Side-chain swaps in a minibinder against ATP synthase subunit delta

A glutamate held between two binder arginines is the most distinctive residue of this site on ATP synthase subunit delta. It sits beside a largely hydrophobic, helical surface, along which a 63-residue minibinder lays its first helix. All structures and changes in binding described here are computed, and none is measured experimentally.

Target sequence: MPNPRLAARYAKSLIDLANERSQLEPVYQDMLFLQLLCKESREFLVLLRSPVVKADKKVAIVEAVTKGKISELTTIFNRLLINKGRESNLPEVITSFIDQYKQQKGIHTVKLTTAAPVTEEMKKLIIGQVQKQTNMTNIDLKASVNEELIGGFVLEIGDQLIDASVAYDLNKIKSQFMNNDFIYKIR

Starting binder sequence: QNYSKEERKEMRRSTRRTIRRGLLFYAYNSGAGFTFDDEDWKEWAKEHPEEAEKVDKAVEALD

This is the structural model for those sequences.
Amino acid sequence: MPNPRLAARYAKSLIDLANERSQLEPVYQDMLFLQLLCKESREFLVLLRSPVVKADKKVAIVEAVTKGKISELTTIFNRLLINKGRESNLPEVITSFIDQYKQQKGIHTVKLTTAAPVTEEMKKLIIGQVQKQTNMTNIDLKASVNEELIGGFVLEIGDQLIDASVAYDLNKIKSQFMNNDFIYKIR
Amino acid sequence: QNYSKEERKEMRRSTRRTIRRGLLFYAYNSGAGFTFDDEDWKEWAKEHPEEAEKVDKAVEALD
């Protein structure tokens, strides 16, 4: 591993640029494609690591390999790495990008316990409110029923319970629950 | 990540083909400029049919 700190900086720069251009998801898909390419093609890795192929020829061949498969932003990024002499680190940059992307988009488990089963529409509303209040973007909502609850609900986010202190936005959810015979209750 | 076995096989063959063609093209055109694409290969291959055939056979012989 040549330099994981260098790879992390390049990956962070690409994430930030992709976000600024509203292209994070396409670039993430490009990173997944490039990761698979590096895994499946030893010849691609050998090209990247070659000390004898000049940078302009590496750019031309890499762009021919990736033509029609990746976005222009990712193409420009690959060109930058080659022109900086960092192309041998590309596999580590790709891995770091994917890891940083997953960390930013981290899957957060949210457990919802209600007195009766909730509809899929209600689940979407709850996910939306949790996203708004916590800035989480990927929520794994696990719904369960505890018939011993007499109305109301309990939210668990990660290792924490959400209590009445989120009542402002829960009042919006509560008014929708009141139409379905749910009663707001703190645990 | 949902690439089939056949899609991965085609990726390996296509990548190998492009890299080997590109490397051979630039070995004969070391001062050539800025891009390599299918048209560059096609034109070069017309002028060097035996070398082009070696590359294509090598690609087909692998995997």

That glutamate is target Glu40, and its salt-bridge partners are binder Arg8 and Arg12. Binder Arg16 and Arg20 pair similarly with target Glu43. Each candidate is made from the best design so far and compared with it.

1. I19T replaces an isoleucine in the binder's first helix that rests against target Glu43, Phe44, Leu47, Ile61 and Val65. The modelled interaction gets weaker, and Ile19 stays. The candidate has no reliable placement on the target, so its contacts are unknown. Threonine keeps the branched shape but is smaller and more polar, which probably suits this mostly nonpolar patch less well.

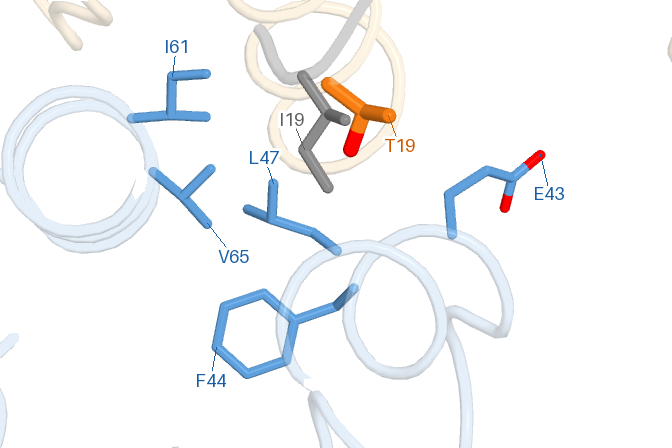
I19T laid onto the earlier design's pose, with the old side chain gray, the new one orange, and target Glu43, Phe44, Leu47, Ile61 and Val65 blue. Dashes in these pictures mark polar contacts in a single prediction; the discussion ignores those that don't recur across predictions.

2. L23P changes the binder leucine one turn further along, which touches target Val53 and Ile61. The result is a weaker modelled interaction, and the swap is dropped. No dependable pose emerges. Proline lacks the backbone NH that a helix uses for hydrogen bonding, so it may distort the helix as well as remove leucine's packing.

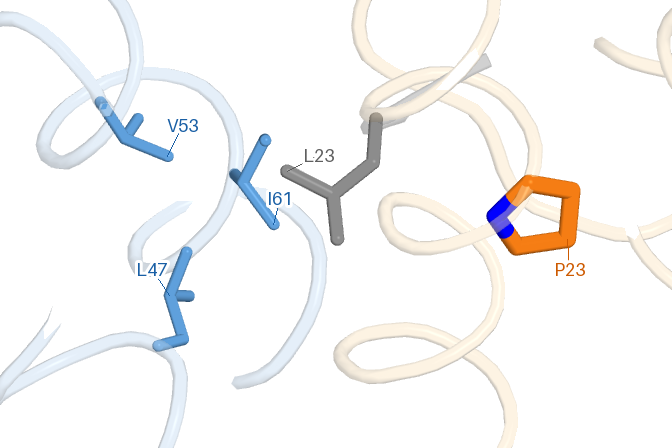
L23P laid onto the earlier design's pose, beside target Leu47, Val53 and Ile61.

3. T15N alters a first-helix threonine that lies against target Leu37, Ser41 and Val65. The modelled interaction weakens, so the binder keeps Thr15. Where the asparagine would sit is uncertain. Threonine offers both a methyl group and a hydroxyl, a plausible match for aliphatic residues next to a serine, whereas asparagine presents a polar amide.

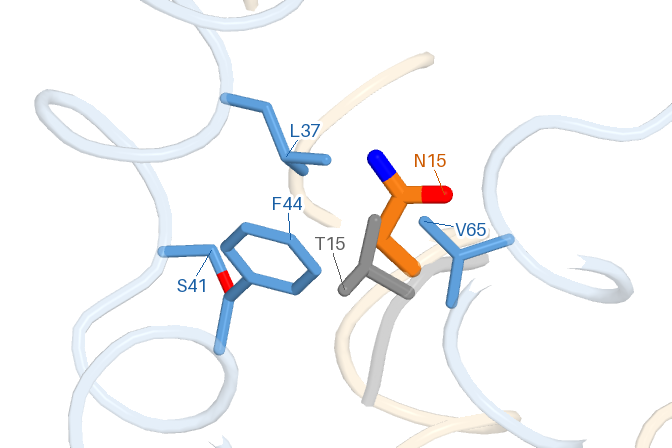
T15N with target Leu37, Ser41, Phe44 and Val65.

4. I19F puts an aromatic ring in place of binder Ile19, which meets the target patch around Phe44, Leu47 and Ile61. This gives a weaker modelled interaction than the starting design and is set aside. The pose is too uncertain to read contacts from. Since phenylalanine is also hydrophobic, the position seems to depend on size and shape as well as nonpolar character.

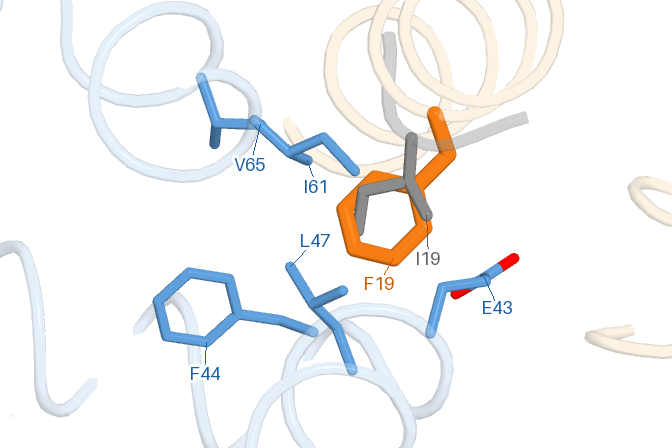
I19F among target Glu43, Phe44, Leu47, Ile61 and Val65.

5. T15Q gives the binder a longer, flexible side chain where Thr15 meets target Leu37, Ser41 and Val65. The modelled interaction comes out weaker, and threonine remains. Glutamine's contacts cannot be assigned with confidence. Both amides fare worse than threonine, which suggests that a compact, partly nonpolar residue is more useful here than added polar reach.

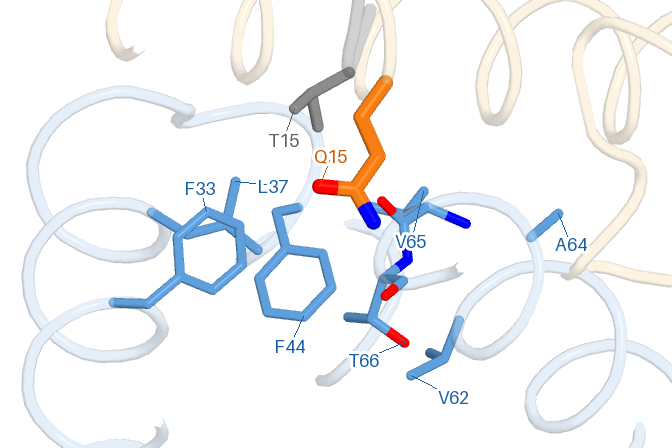
T15Q laid onto the earlier design's pose, with target residues including Phe33, Leu37, Phe44 and Val65.

6. I19E introduces a negative charge where binder Ile19 contacts target Glu43 and the hydrophobic cluster around Phe44. The swap weakens the modelled interaction and is not kept. There is no trustworthy pose, but burying a carboxylate next to another glutamate is likely to be costly. Taken together, the swaps at this position point to a preference for a medium-sized aliphatic side chain.

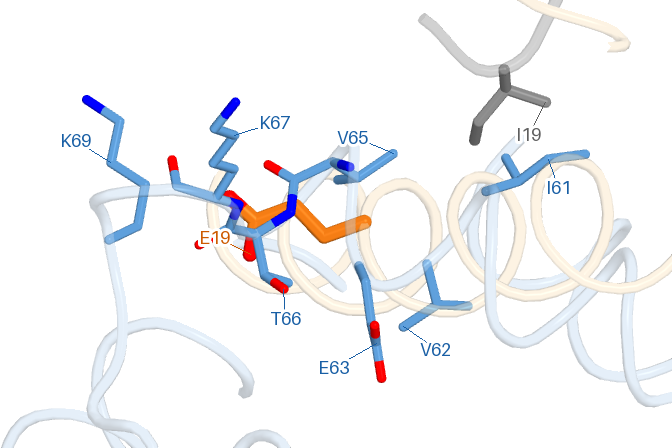
I19E laid onto the earlier design's pose, with target residues including Ile61, Glu63, Val65 and Lys67.

7. Y3E acts on the binder's N-terminal loop, where Tyr3 leans on target Leu36. The modelled interaction is weaker, leaving the starting design as the best design so far. The candidate's placement is unresolved. A tyrosine ring can cover an exposed leucine, and a charged glutamate probably makes a poor substitute for that surface.

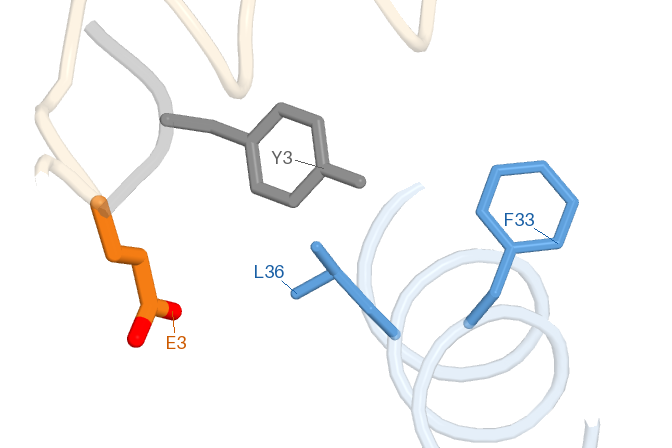
Y3E near target Phe33 and Leu36.

8. G22M adds a side chain in the binder's first helix, where Gly22 only grazes target Ile61. The modelled interaction gets much stronger, and this candidate becomes the best design so far. Met22 settles against target Ala60, Ile61 and Ala64, while binder Ile19 loses contact with target Val65 and binder Tyr26 with target Ala60. The small alanines probably leave a hollow that methionine can fill. Replacing glycine may also steady the helix.

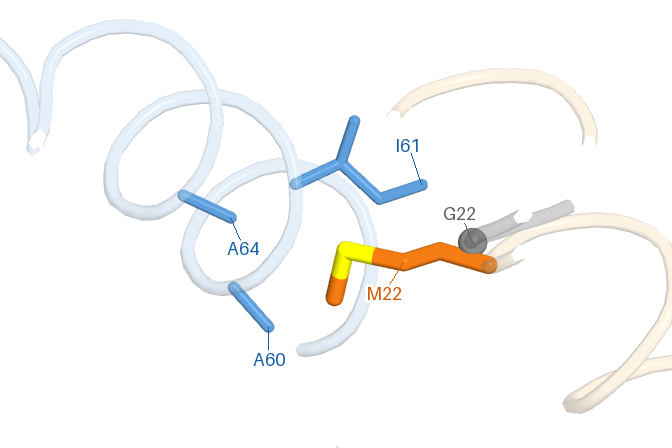
G22M with target Ala60, Ile61 and Ala64.

9. M22A trims the binder methionine that spans target Ala60, Ile61 and Ala64 to a methyl group. The modelled interaction weakens, so Met22 is retained. Ala22 reaches only target Ile61. Elsewhere, binder Ile19 regains target Val65 but loses Leu47, and binder Leu23 loses target Val53. Alanine favors helices too, so methionine's advantage over it probably comes from reach and packing.

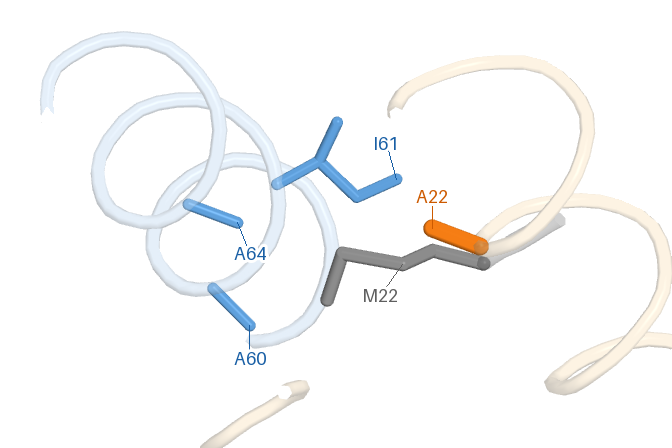
M22A opposite target Ala60, Ile61 and Ala64.

10. R12L replaces a first-helix arginine that both lies against target Glu40 and forms a salt bridge with it. The modelled interaction becomes much weaker, and binder Arg12 stays. No reliable bound arrangement is found. Leucine is comfortable in a helix but cannot pair with a carboxylate, so the missing charge is the likely cause.

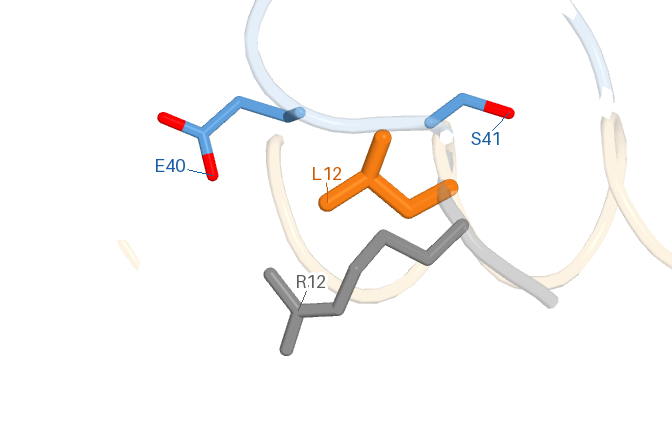
R12L beside target Glu40 and Ser41.

11. R12Y places a tyrosine at the same binder position, in place of the arginine paired with target Glu40. Compared with the best design so far, the modelled interaction is far weaker, and the swap is discarded. The new contacts are uncertain. Tyrosine can donate a hydrogen bond, but a neutral hydroxyl on a rigid ring apparently cannot stand in for a flexible, charged side chain.

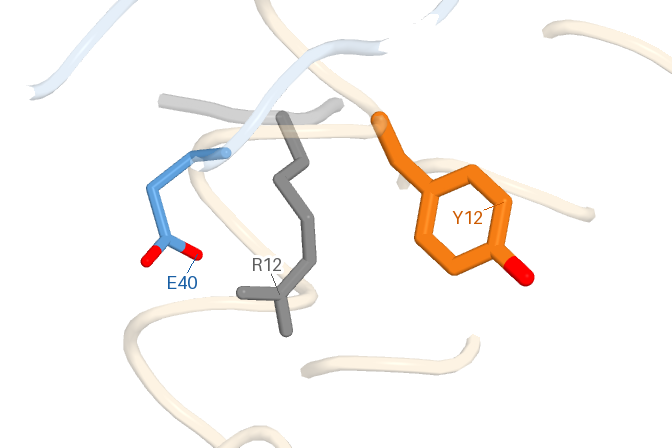
R12Y laid onto the earlier design's pose, next to target Glu40.

12. F34P changes a phenylalanine in the loop after the binder's first helix, where it has no lasting contact with the target. The modelled interaction gets stronger, and Pro34 is carried forward with Met22. The proline rests against target Asp56, and the backbone of binder Ala32 gains a hydrogen bond to target Lys57. Proline restricts backbone motion and may hold the loop in a shape that allows these contacts.

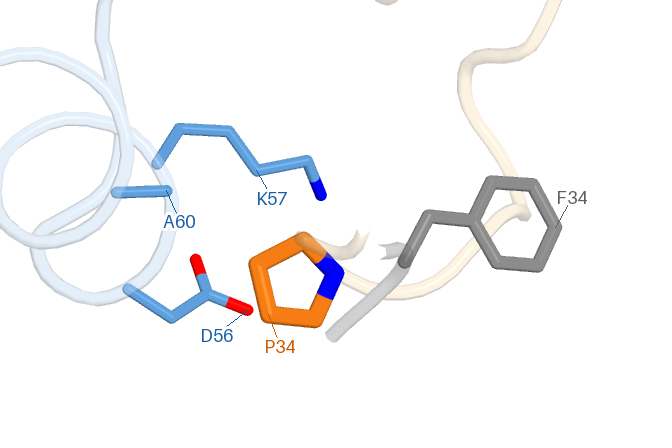
F34P with target Asp56, Lys57 and Ala60.

13. Q1P swaps the binder's first residue, which in the best design so far only brushes target Gln29 and Leu32. A stronger modelled interaction follows, so Pro1 joins Met22 and Pro34. The proline makes no persistent contact with the target, and the contacts do not explain the gain.

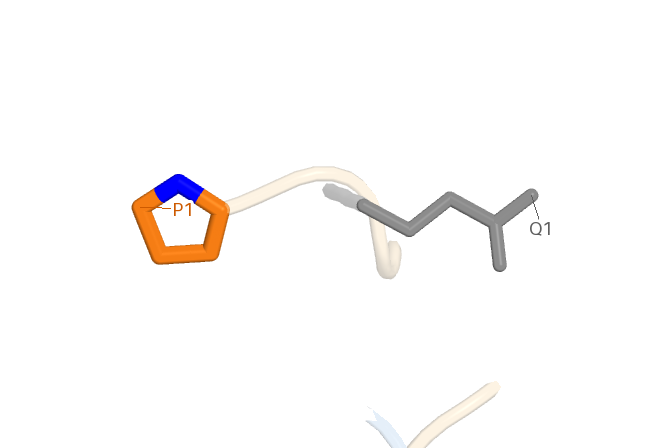
Q1P with the old binder laid onto the new pose and no target residue close enough to be drawn.

14. M11L exchanges a first-helix methionine that nestles among target Phe33, Leu36, Leu37 and Glu40. The modelled interaction weakens sharply, and the binder keeps Met11. Leu11 still touches target Phe33, Leu36 and Leu37 but no longer Glu40, while binder Ile19 regains target Val65. Methionine's longer, unbranched chain may fit this spot more closely, although the change in contacts is modest for so large a loss.

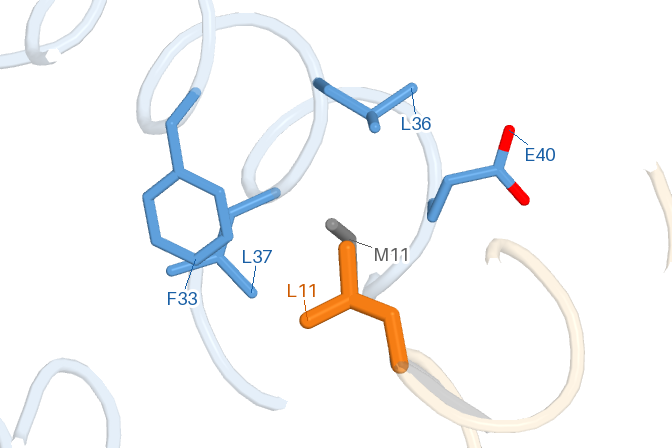
M11L among target Phe33, Leu36, Leu37 and Glu40.

15. W44F shrinks an aromatic residue in the binder's second helix that has no regular contact with the target. The modelled interaction is essentially unchanged, and Trp44 stays. The new phenylalanine also makes no steady contact, so either ring seems acceptable at this position outside the interface.

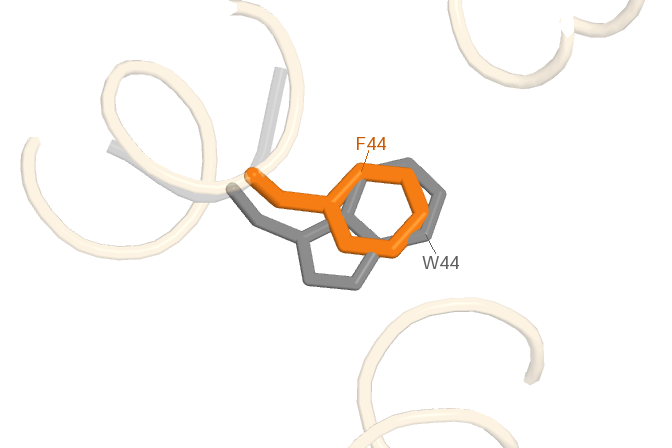
W44F, with no target residue near enough to be drawn.

16. Y26L replaces the first-helix tyrosine that lies against target Lys57 and Ile61. The modelled interaction gets much weaker, so binder Tyr26 is kept. The candidate cannot be placed with confidence. The broad ring probably covers the isoleucine and the lysine's hydrocarbon stem in a way that the shorter leucine cannot.

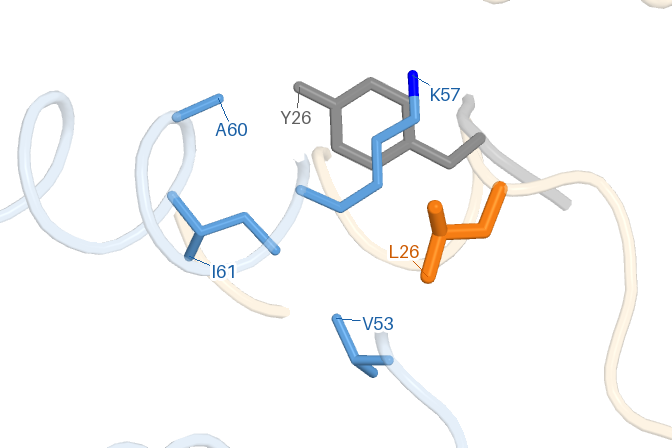
Y26L with target Val53, Lys57, Ala60 and Ile61.

17. R12I puts a branched hydrophobic residue where binder Arg12 forms its salt bridge to target Glu40. The outcome is a much weaker modelled interaction, and the swap is dropped. Its pose is unreliable. Leucine, tyrosine and isoleucine differ in shape but all lack a positive charge, which makes the lost salt bridge the simplest shared explanation.

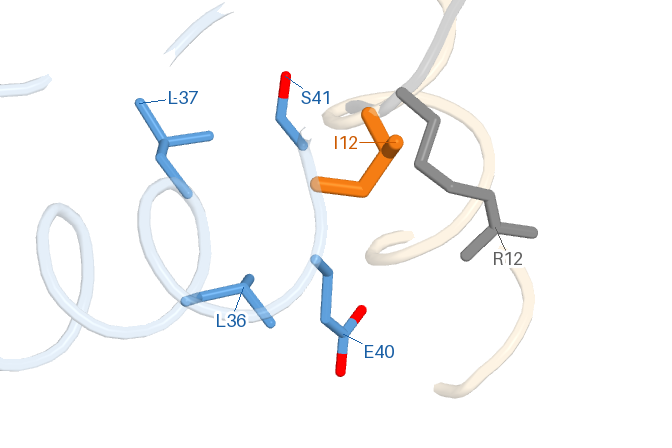
R12I near target Leu36, Leu37, Glu40 and Ser41.

The best design overall is Q1P+G22M+F34P. Its modelled interaction is much stronger than that of the starting design, and its interface is predicted with confidence.

Final binder sequence: PNYSKEERKEMRRSTRRTIRRMLLFYAYNSGAGPTFDDEDWKEWAKEHPEEAEKVDKAVEALD

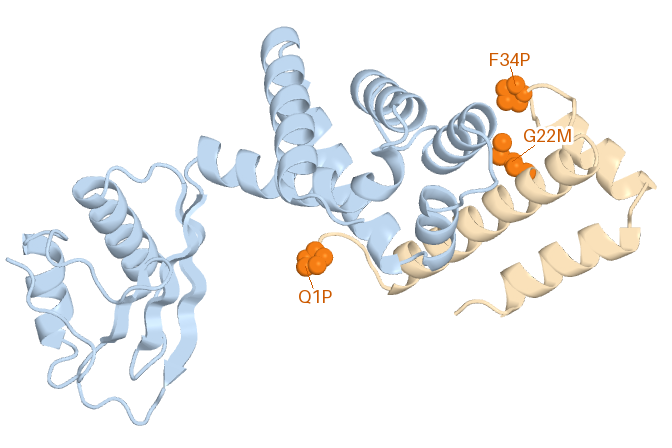
The whole final complex, with the target pale blue, the binder pale orange and the side chains changed by Q1P+G22M+F34P as orange spheres.

Against this target, the predictions favor a helix that combines closely fitted nonpolar side chains with a line of positive charge. Binder Arg8 and Arg12 pair with target Glu40, and binder Arg16 and Arg20 with target Glu43, though only Arg12 is tested here. For packing, the binder does best with flexible Met11 against target Phe33, Leu36 and Leu37, compact Thr15 by target Ser41 and Val65, and aliphatic Ile19 against target Phe44. Further along the binder, long, nonpolar Met22 covers target Ala60, Ile61 and Ala64, Leu23 meets target Val53 and Ile61, and aromatic Tyr26 lies on target Lys57 and Ile61.

In the binder's loops, the predictions favor the Tyr3 ring on target Leu36, Pro34 beside target Asp56 and, for unclear reasons, Pro1. They argue against uncharged replacements for Arg12 and against leucine at binder positions 11 and 26. They also disfavor amides at 15, polar, charged or aromatic residues at 19, very small residues at 22, proline within the helix at 23, and glutamate at 3.